# Changing a nanobody against FMN reductase NtaB

Target, FMN reductase (NADH) NtaB from Alphaproteobacteria: MNAFDPTQDARAFRDALGAYATGVTVVTVPSADGPIGITANSFASVSLDPPLVLWSPAKSSKRFNYFTGAKHFAIHVLDAHQKQLCDGFTKNKSAFDGFDVSMNENNVPLIEGCLARFECSLHAEHDAGDHTIIIGQVTRAQSRDGLPLLFQSGKFVSLKG

Starting nanobody, numbered sequentially rather than by an antibody scheme: QVQLVESGGGLVQAGGSLRLSCGASGTTFISWWTGWYRQASGKQRELVASITLNGATYYADSVKGRFTISRDNAKNTVYLQMNSLKPEDTAVYYCKALFSLSGKFKSYWGQGTQVTVSS

Predicted starting complex, target first:
């Protein structure tokens, strides 16, 4: 295993980042264009008091401007059986057709049946190179039992259950 | 089978008014979100106004103060009141609506209605 300069080997850097297994999320916001969602795997916890979470949209995403500056949003942790949700929002910002969706008091789209869901108000945004870190204060949360949809080394993987 | 039907388009002189209607048939459910778009010849379709189930509205800068979106839930109809019309408002106007039907979210487009504003 050889050390390398990540500015000189972007592929090796991406491969190293992929060693860290993540869940998969869909982040949703209201917009003038109707409900908007995006598949993301950058979710992390930040704080318990106050209850804070984060995720990081890429500045190059055509959806970036829907999410930066949004006062309210929701983060949905996907269940192992929800790959179709993941695939839908990977391809299409408006891929709500066929799913059970409601709206909260701030007009945020809420996808039902996910493993966990965090309804957030914007706490802070931080410029982070080719991404922006969005920190949300969680105002309402729910979860259920189940196995997560996981992503590692460019692949969807499963927990042995 | 949900259908959206636009009506109320036509020819009007500059400074005049029109009211567009987007009626939903084939469902008793009220739309979760409805938007009015317009497409002028040779241009991309643009969102003009929208309204949510909770009553939140949006207006494009080009129409603020002149256009008003509203909803009549008893008639399952969304209206676009267009006042102080200008020749640049000439376009085909389309409604798009999103519904929760039998526990499933579904979007629909109307066929469009022509608005022509003469100078």
């Amino acid at each position: 295993m050889n050390a390398f300069d990540p500015t000189q080997d972007a592929r090796a850097f991406r491969d190293a980042l992929g060693a860290y297994a993540t869940g998969v999320t869909v982040v949703t916001v209201p917009s003038a264009d109707g409900p908007i969602g995006i598949t993301a795997n950058s979710f992390a916890s930040v704080s318990l008091d106050p209850p804070l979470v984060l995720w990081s949209p890429a500045k190059s995403s055509k959806r970036f401007n829907y999410f930066t500056g949004a006062k309210h949003f929701a983060i949905h942790v996907l269940d192992a059986h929800q790959k179709q949700l993941c695939d839908g929002f990977t391809k299409n910002k408006s891929a709500f057709d066929g799913f059970d969706v409601s709206m909260n008091e701030n007009n945020v789209p809420l996808i039902e049946g996910c493993l966990a869901r965090f309804e957030c108000s914007l706490h802070a945004e931080h410029d982070a190179g080719d991404h922006t870190i969005i920190i949300g204060q969680v105002t309402r949360a729910q979860s259920r039992d189940g196995l997560p949809l996981l992503f590692q080394s460019g692949k969807f993987v499963s927990l042995k259950g | 089978q949900v259908q959206l039907v636009e009506s109320g388009g036509g020819l009007v002189q500059a400074g005049g008014s029109l009211r567009l209607s987007c009626g939903a048939s084939g469902t008793t459910f009220i739309s979760w979100w409805t938007g009015w778009y317009r497409q002028a010849s040779g241009k991309q379709r643009e969102l003009v106004a929208s309204i949510t189930l909770n009553g939140a509205t949006y207006y494009a800068d080009s129409v603020k103060g002149r256009f008003t979106i509203s909803r009549d839930n008893a008639k399952n109809t969304v209206y676009l009141q267009m006042n102080s019309l200008k020749p640049e408002d000439t376009a085909v106007y389309y409604c798009k609506a999103l519904f929760s039907l039998s526990g499933k979210f579904k979007s629909y487009w109307g066929q469009g209605t022509q608005v022509t504003v003469s100078s």

All structures and binding effects here are computed predictions, not measurements.

## The CDR1 and CDR3 loops

For binding to the target, W32L+K104A is predicted to be strongly detrimental. In the starting template, CDR1 Trp32 lies against target Pro35, Ser102, Met103 and Pro109, while CDR3 Lys104 touches target Gly98 and hydrogen-bonds to its backbone. The candidate has no reliable pose, and either smaller side chain could be responsible.

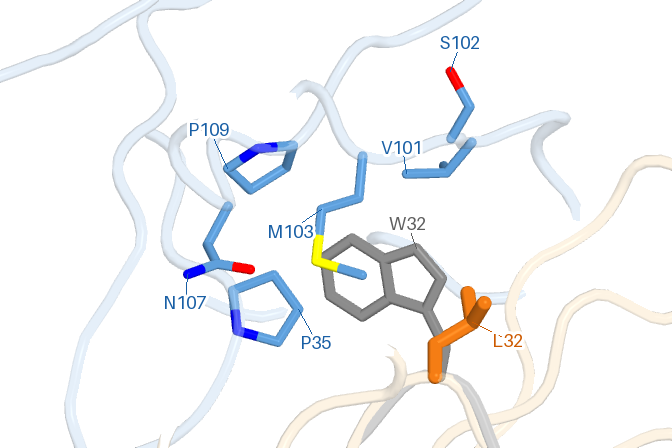
W32L laid onto the earlier pose near target Pro35, Met103 and Pro109, with the old side chain gray, the new one orange and target residues blue. The close-ups each come from a single predicted structure, whose polar contacts are dashed; the text goes by what most predictions agree on, which may be fewer bonds.

With F105L+S107T in CDR3, predicted binding is stronger than for the template. Leu105 gives up the phenylalanine's contact with target Pro35 but still meets Phe96 and Val101 and pairs with the backbone of Gly98 and Phe99. Thr107, like serine, hydrogen-bonds to target Asp97 through backbone and hydroxyl. The contacts do not explain the gain or assign it to either change. This candidate becomes the template.

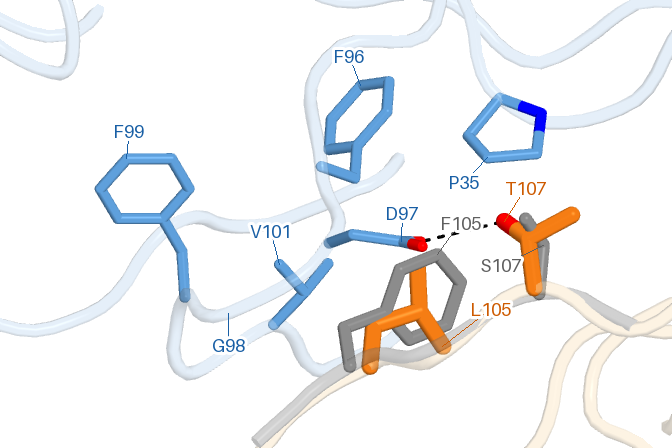
F105L+S107T beside target Phe96, Asp97 and Val101.

With G103L in CDR3, the binder is predicted to bind less tightly. Leucine, like glycine, only grazes target Phe99, Asp100 and Val101. It may restrict the loop's backbone while offering nothing in return.

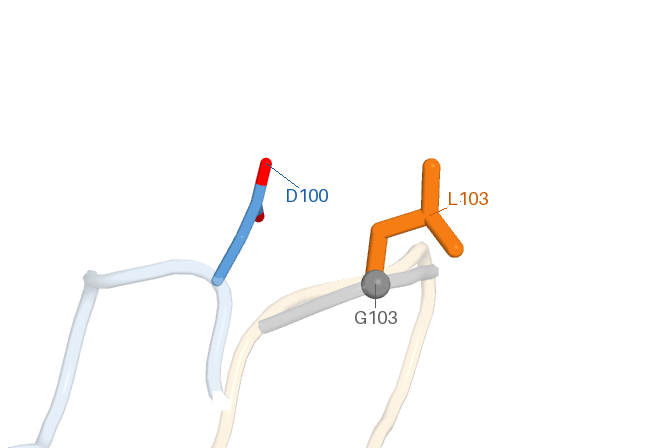
G103L near target Asp100.

## CDR2 and the neighboring loops

N54T in CDR2 neither helps nor hurts predicted binding. Threonine keeps the asparagine's hydrogen bond to target Asn107, so these small polar residues seem interchangeable. The template keeps Asn54.

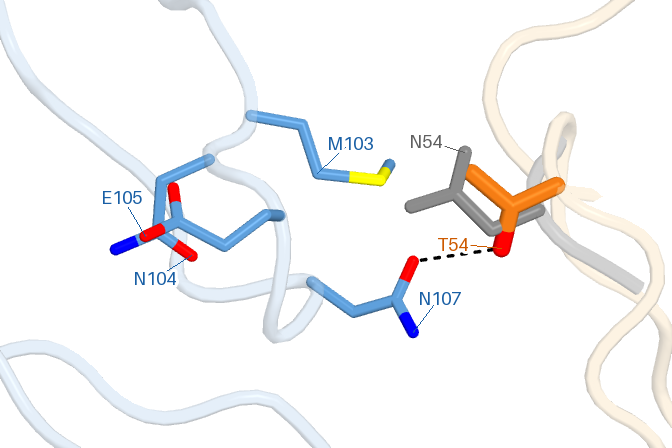
N54T near target Met103 and Asn107.

S50A+K104T is predicted to be very damaging, and the candidate finds no dependable pose. Alanine lacks the hydroxyl that links CDR2 Ser50 to the backbone of target Ala32. Threonine shortens Lys104, which in this template rests on target Gly98 and Phe99. Either loss could matter.

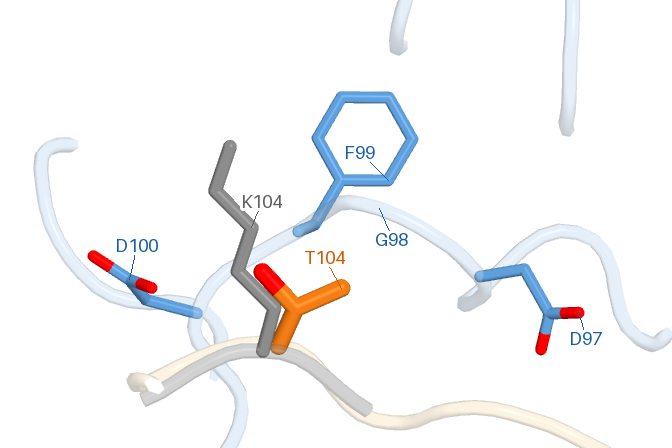
K104T laid onto the earlier pose near target Gly98 and Phe99.

With S50H+S102G, modelled binding is far weaker than for the template, and the pose is again uncertain. Histidine may be too bulky for serine's place beside target Ala32. The binder's Ser102 has no steady target contact, but glycine there could loosen CDR3.

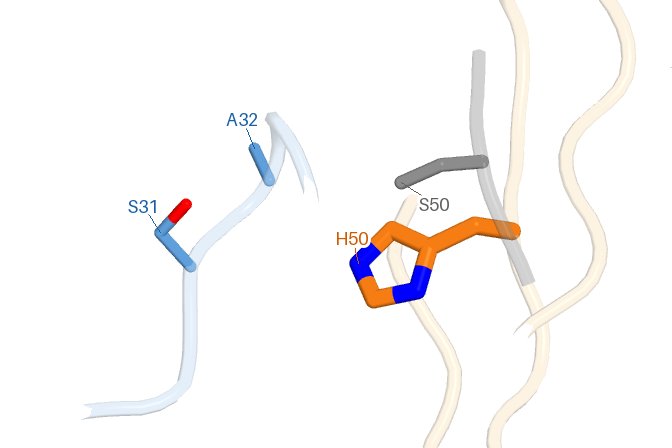
S50H near target Ser31 and Ala32.

With T107P, the binder is expected to bind much less tightly, and no convincing pose emerges. Proline has neither a backbone NH nor a hydroxyl, so it probably cannot hold target Asp97 as Thr107 does.

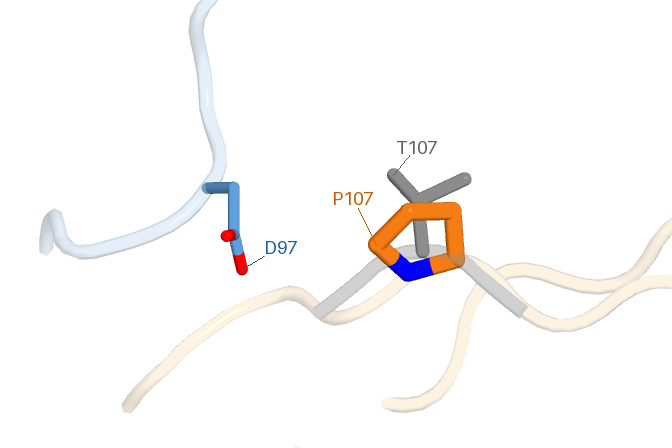
T107P beside target Asp97.

W33F+S50T hurts predicted binding. CDR1 Phe33 lies on target Asp33 and Gly34 as the tryptophan does, and Thr50 retains the bond to the backbone of target Ala32. The smaller ring or the added methyl may fit less well, but the contacts do not distinguish them.

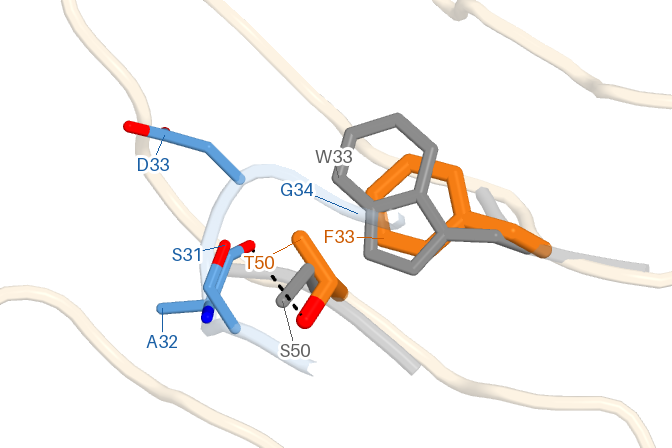
W33F+S50T along target Ala32, Asp33 and Gly34.

A56T in CDR2 is predicted to benefit binding. Alanine only brushes target Asn107, whereas threonine hydrogen-bonds to it. Giving this nearby amide a polar partner is the likely reason for the gain, and Thr56 joins the template.

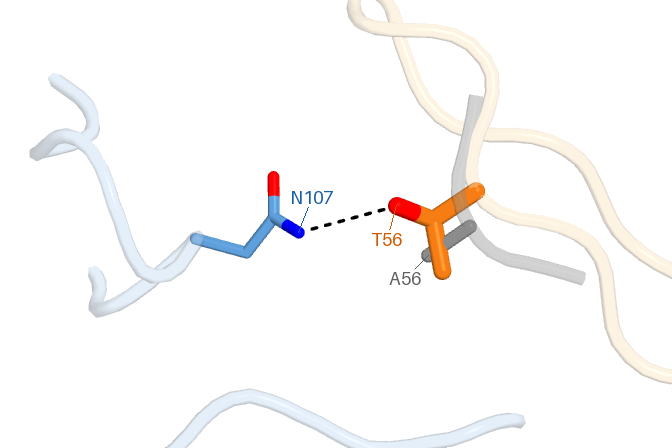
A56T beside target Asn107.

## The contact with target Ala32

With Y58F in CDR2, computed binding is about the same as for the template. Either ring sits against target Ala32, suggesting that the hydroxyl contributes little. Tyr58 stays.

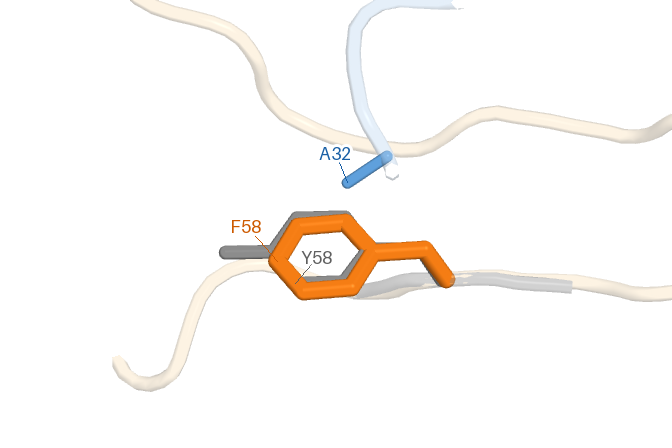
Y58F against target Ala32.

With Y58E, the binder is predicted to bind far less tightly. Glutamate still touches target Ala32, and binder Asn54 gains a contact with target Asn107. Since phenylalanine is tolerated, the likely problem is trading an aromatic surface for a charge beside a nonpolar residue, with target Asp33 next along the chain.

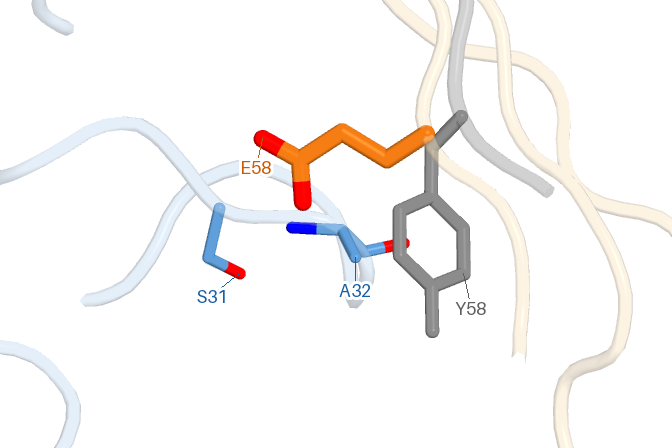
Y58E near target Ser31 and Ala32.

## The CDR3 backbone pairing and CDR1

L105I hurts modelled binding. Isoleucine keeps the contacts with target Phe96 and Val101 and the backbone pairing with Gly98 and Phe99, and also touches Asp97. No lost contact explains the result, though branching next to the backbone may fit less comfortably.

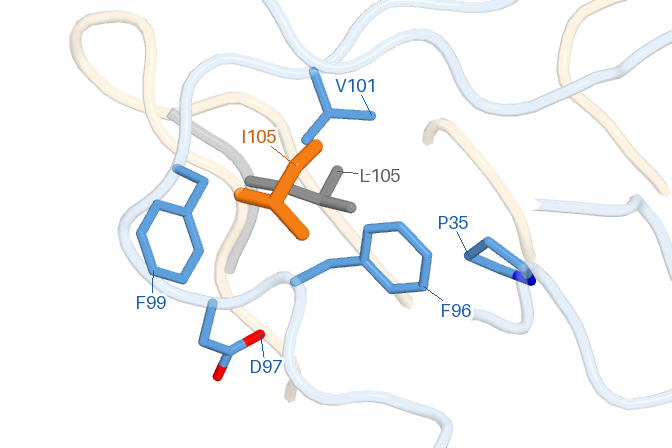
L105I among target Phe96, Asp97 and Val101.

For predicted binding, T107I is strongly detrimental. The backbone hydrogen bond to target Asp97 survives, but the side-chain bond disappears. Both residues are beta-branched, which points to the hydroxyl as what the target's carboxylate needs.

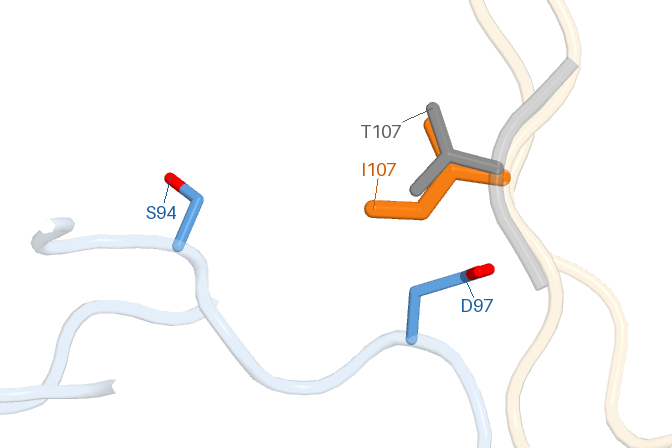
T107I near target Ser94 and Asp97.

With W32V+G103W, expected binding is much weaker than for the template. Trp32 spans target Pro35, Val101, Ser102, Met103 and Pro109, while valine reaches only Met103. The new Trp103 leans on target Asp100. The shrunken CDR1 contact is a plausible cause, but replacing Gly103 is also unfavorable with leucine, so both changes may contribute.

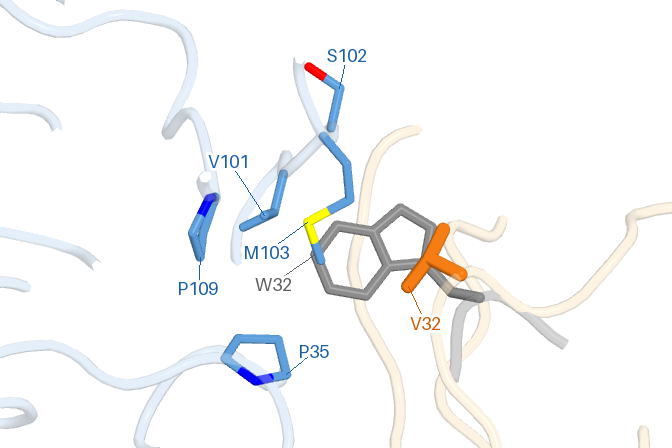
W32V near target Pro35, Val101, Met103 and Pro109.

With F29S+T107S, the binder is computed to bind much less tightly. CDR1 position 29 has no steady target contact before or after, Ser107 keeps the bonds to target Asp97, and binder Leu53 gains contact with target Met103. These contacts leave the drop unexplained. Phe29 might support the shape of CDR1, or threonine might suit position 107 better.

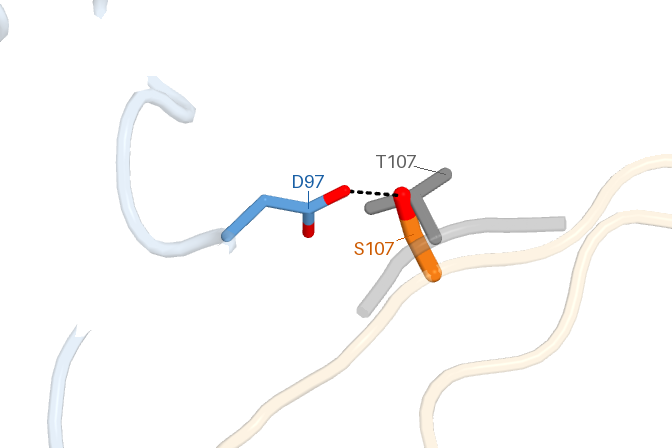
T107S beside target Asp97.

## Around target Met103 and Phe96

N54L helps predicted binding. Leucine trades the hydrogen bond to target Asn107 for packing against Met103, Glu105 and Asn107. Binder Thr52 and Leu53 also settle against Met103, and Trp32 gains a hydrogen bond to the backbone of target Val101, although Lys104 loses touch with target Phe99. Since threonine at 54 is neutral, broader nonpolar coverage probably explains the gain. Leu54 enters the template.

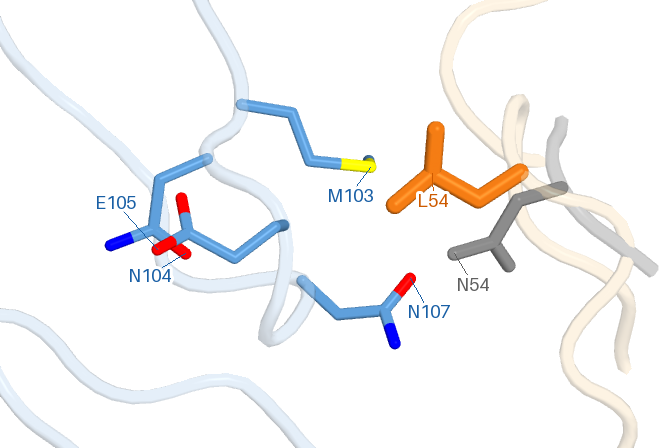
N54L against target Met103, Glu105 and Asn107.

T52G in CDR2 is predicted to be highly detrimental. Thr52 touches target Met103 and hydrogen-bonds to Asn107, whereas glycine holds no steady contact. Trp32 also loses its bond to target Val101. Lys104 regains contact with target Phe99 and a bond to the Gly98 backbone, apparently too little to compensate.

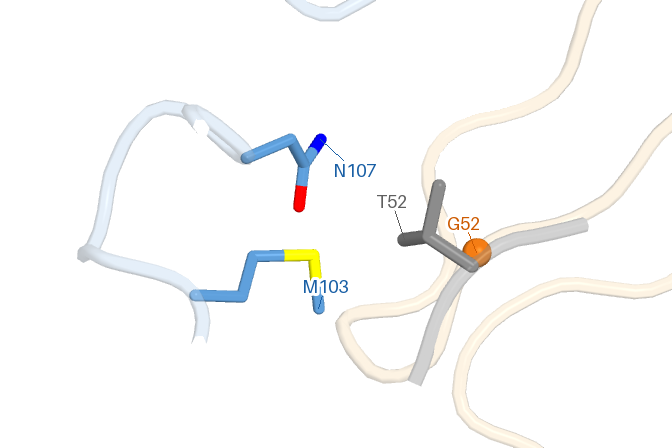
T52G near target Met103 and Asn107.

With L105P, modelled binding is far weaker than for the template, with no reliable pose. Proline lacks the backbone NH and constrains the chain, probably breaking the pairing with target Gly98 and Phe99. It also removes the leucine that meets target Phe96 and Val101.

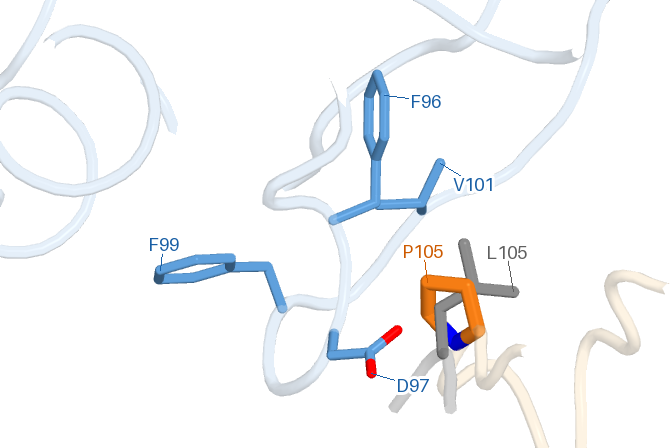
L105P near target Phe96, Phe99 and Val101.

## What the target favors

The best design carries N54L+A56T+F105L+S107T. It is predicted to bind far better than the starting nanobody, with a confidently modelled interface.

Its sequence: QVQLVESGGGLVQAGGSLRLSCGASGTTFISWWTGWYRQASGKQRELVASITLLGTTYYADSVKGRFTISRDNAKNTVYLQMNSLKPEDTAVYYCKALFSLSGKLKTYWGQGTQVTVSS

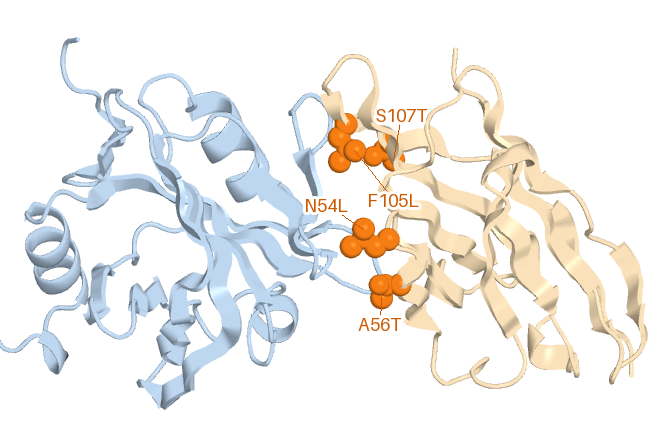
The final complex, with the target pale blue, the binder pale orange and side chains that differ from the start as orange spheres.

In CDR3, the predictions favor a backbone free to pair with target Gly98 and Phe99, leucine at 105 against target Phe96 and Val101, and a hydroxyl at 107 for target Asp97, with threonine the best supported. They disfavor proline or isoleucine at either position, and leucine in place of Gly103.

In CDR2, they favor nonpolar cover for target Met103, notably from Leu54, with Thr52 and Thr56 supplying hydrogen bonds to target Asn107. Position 58 suits an aromatic ring against target Ala32. Glutamate there and glycine at 52 are best avoided.

The predictions also support keeping the broad Trp32 ring over target Pro35 and Met103, Trp33 on target Asp33 and Gly34, Ser50 bonded to the Ala32 backbone, Lys104 against Gly98, and Phe29. That advice is less certain, because each of these binder residues is only ever changed alongside another.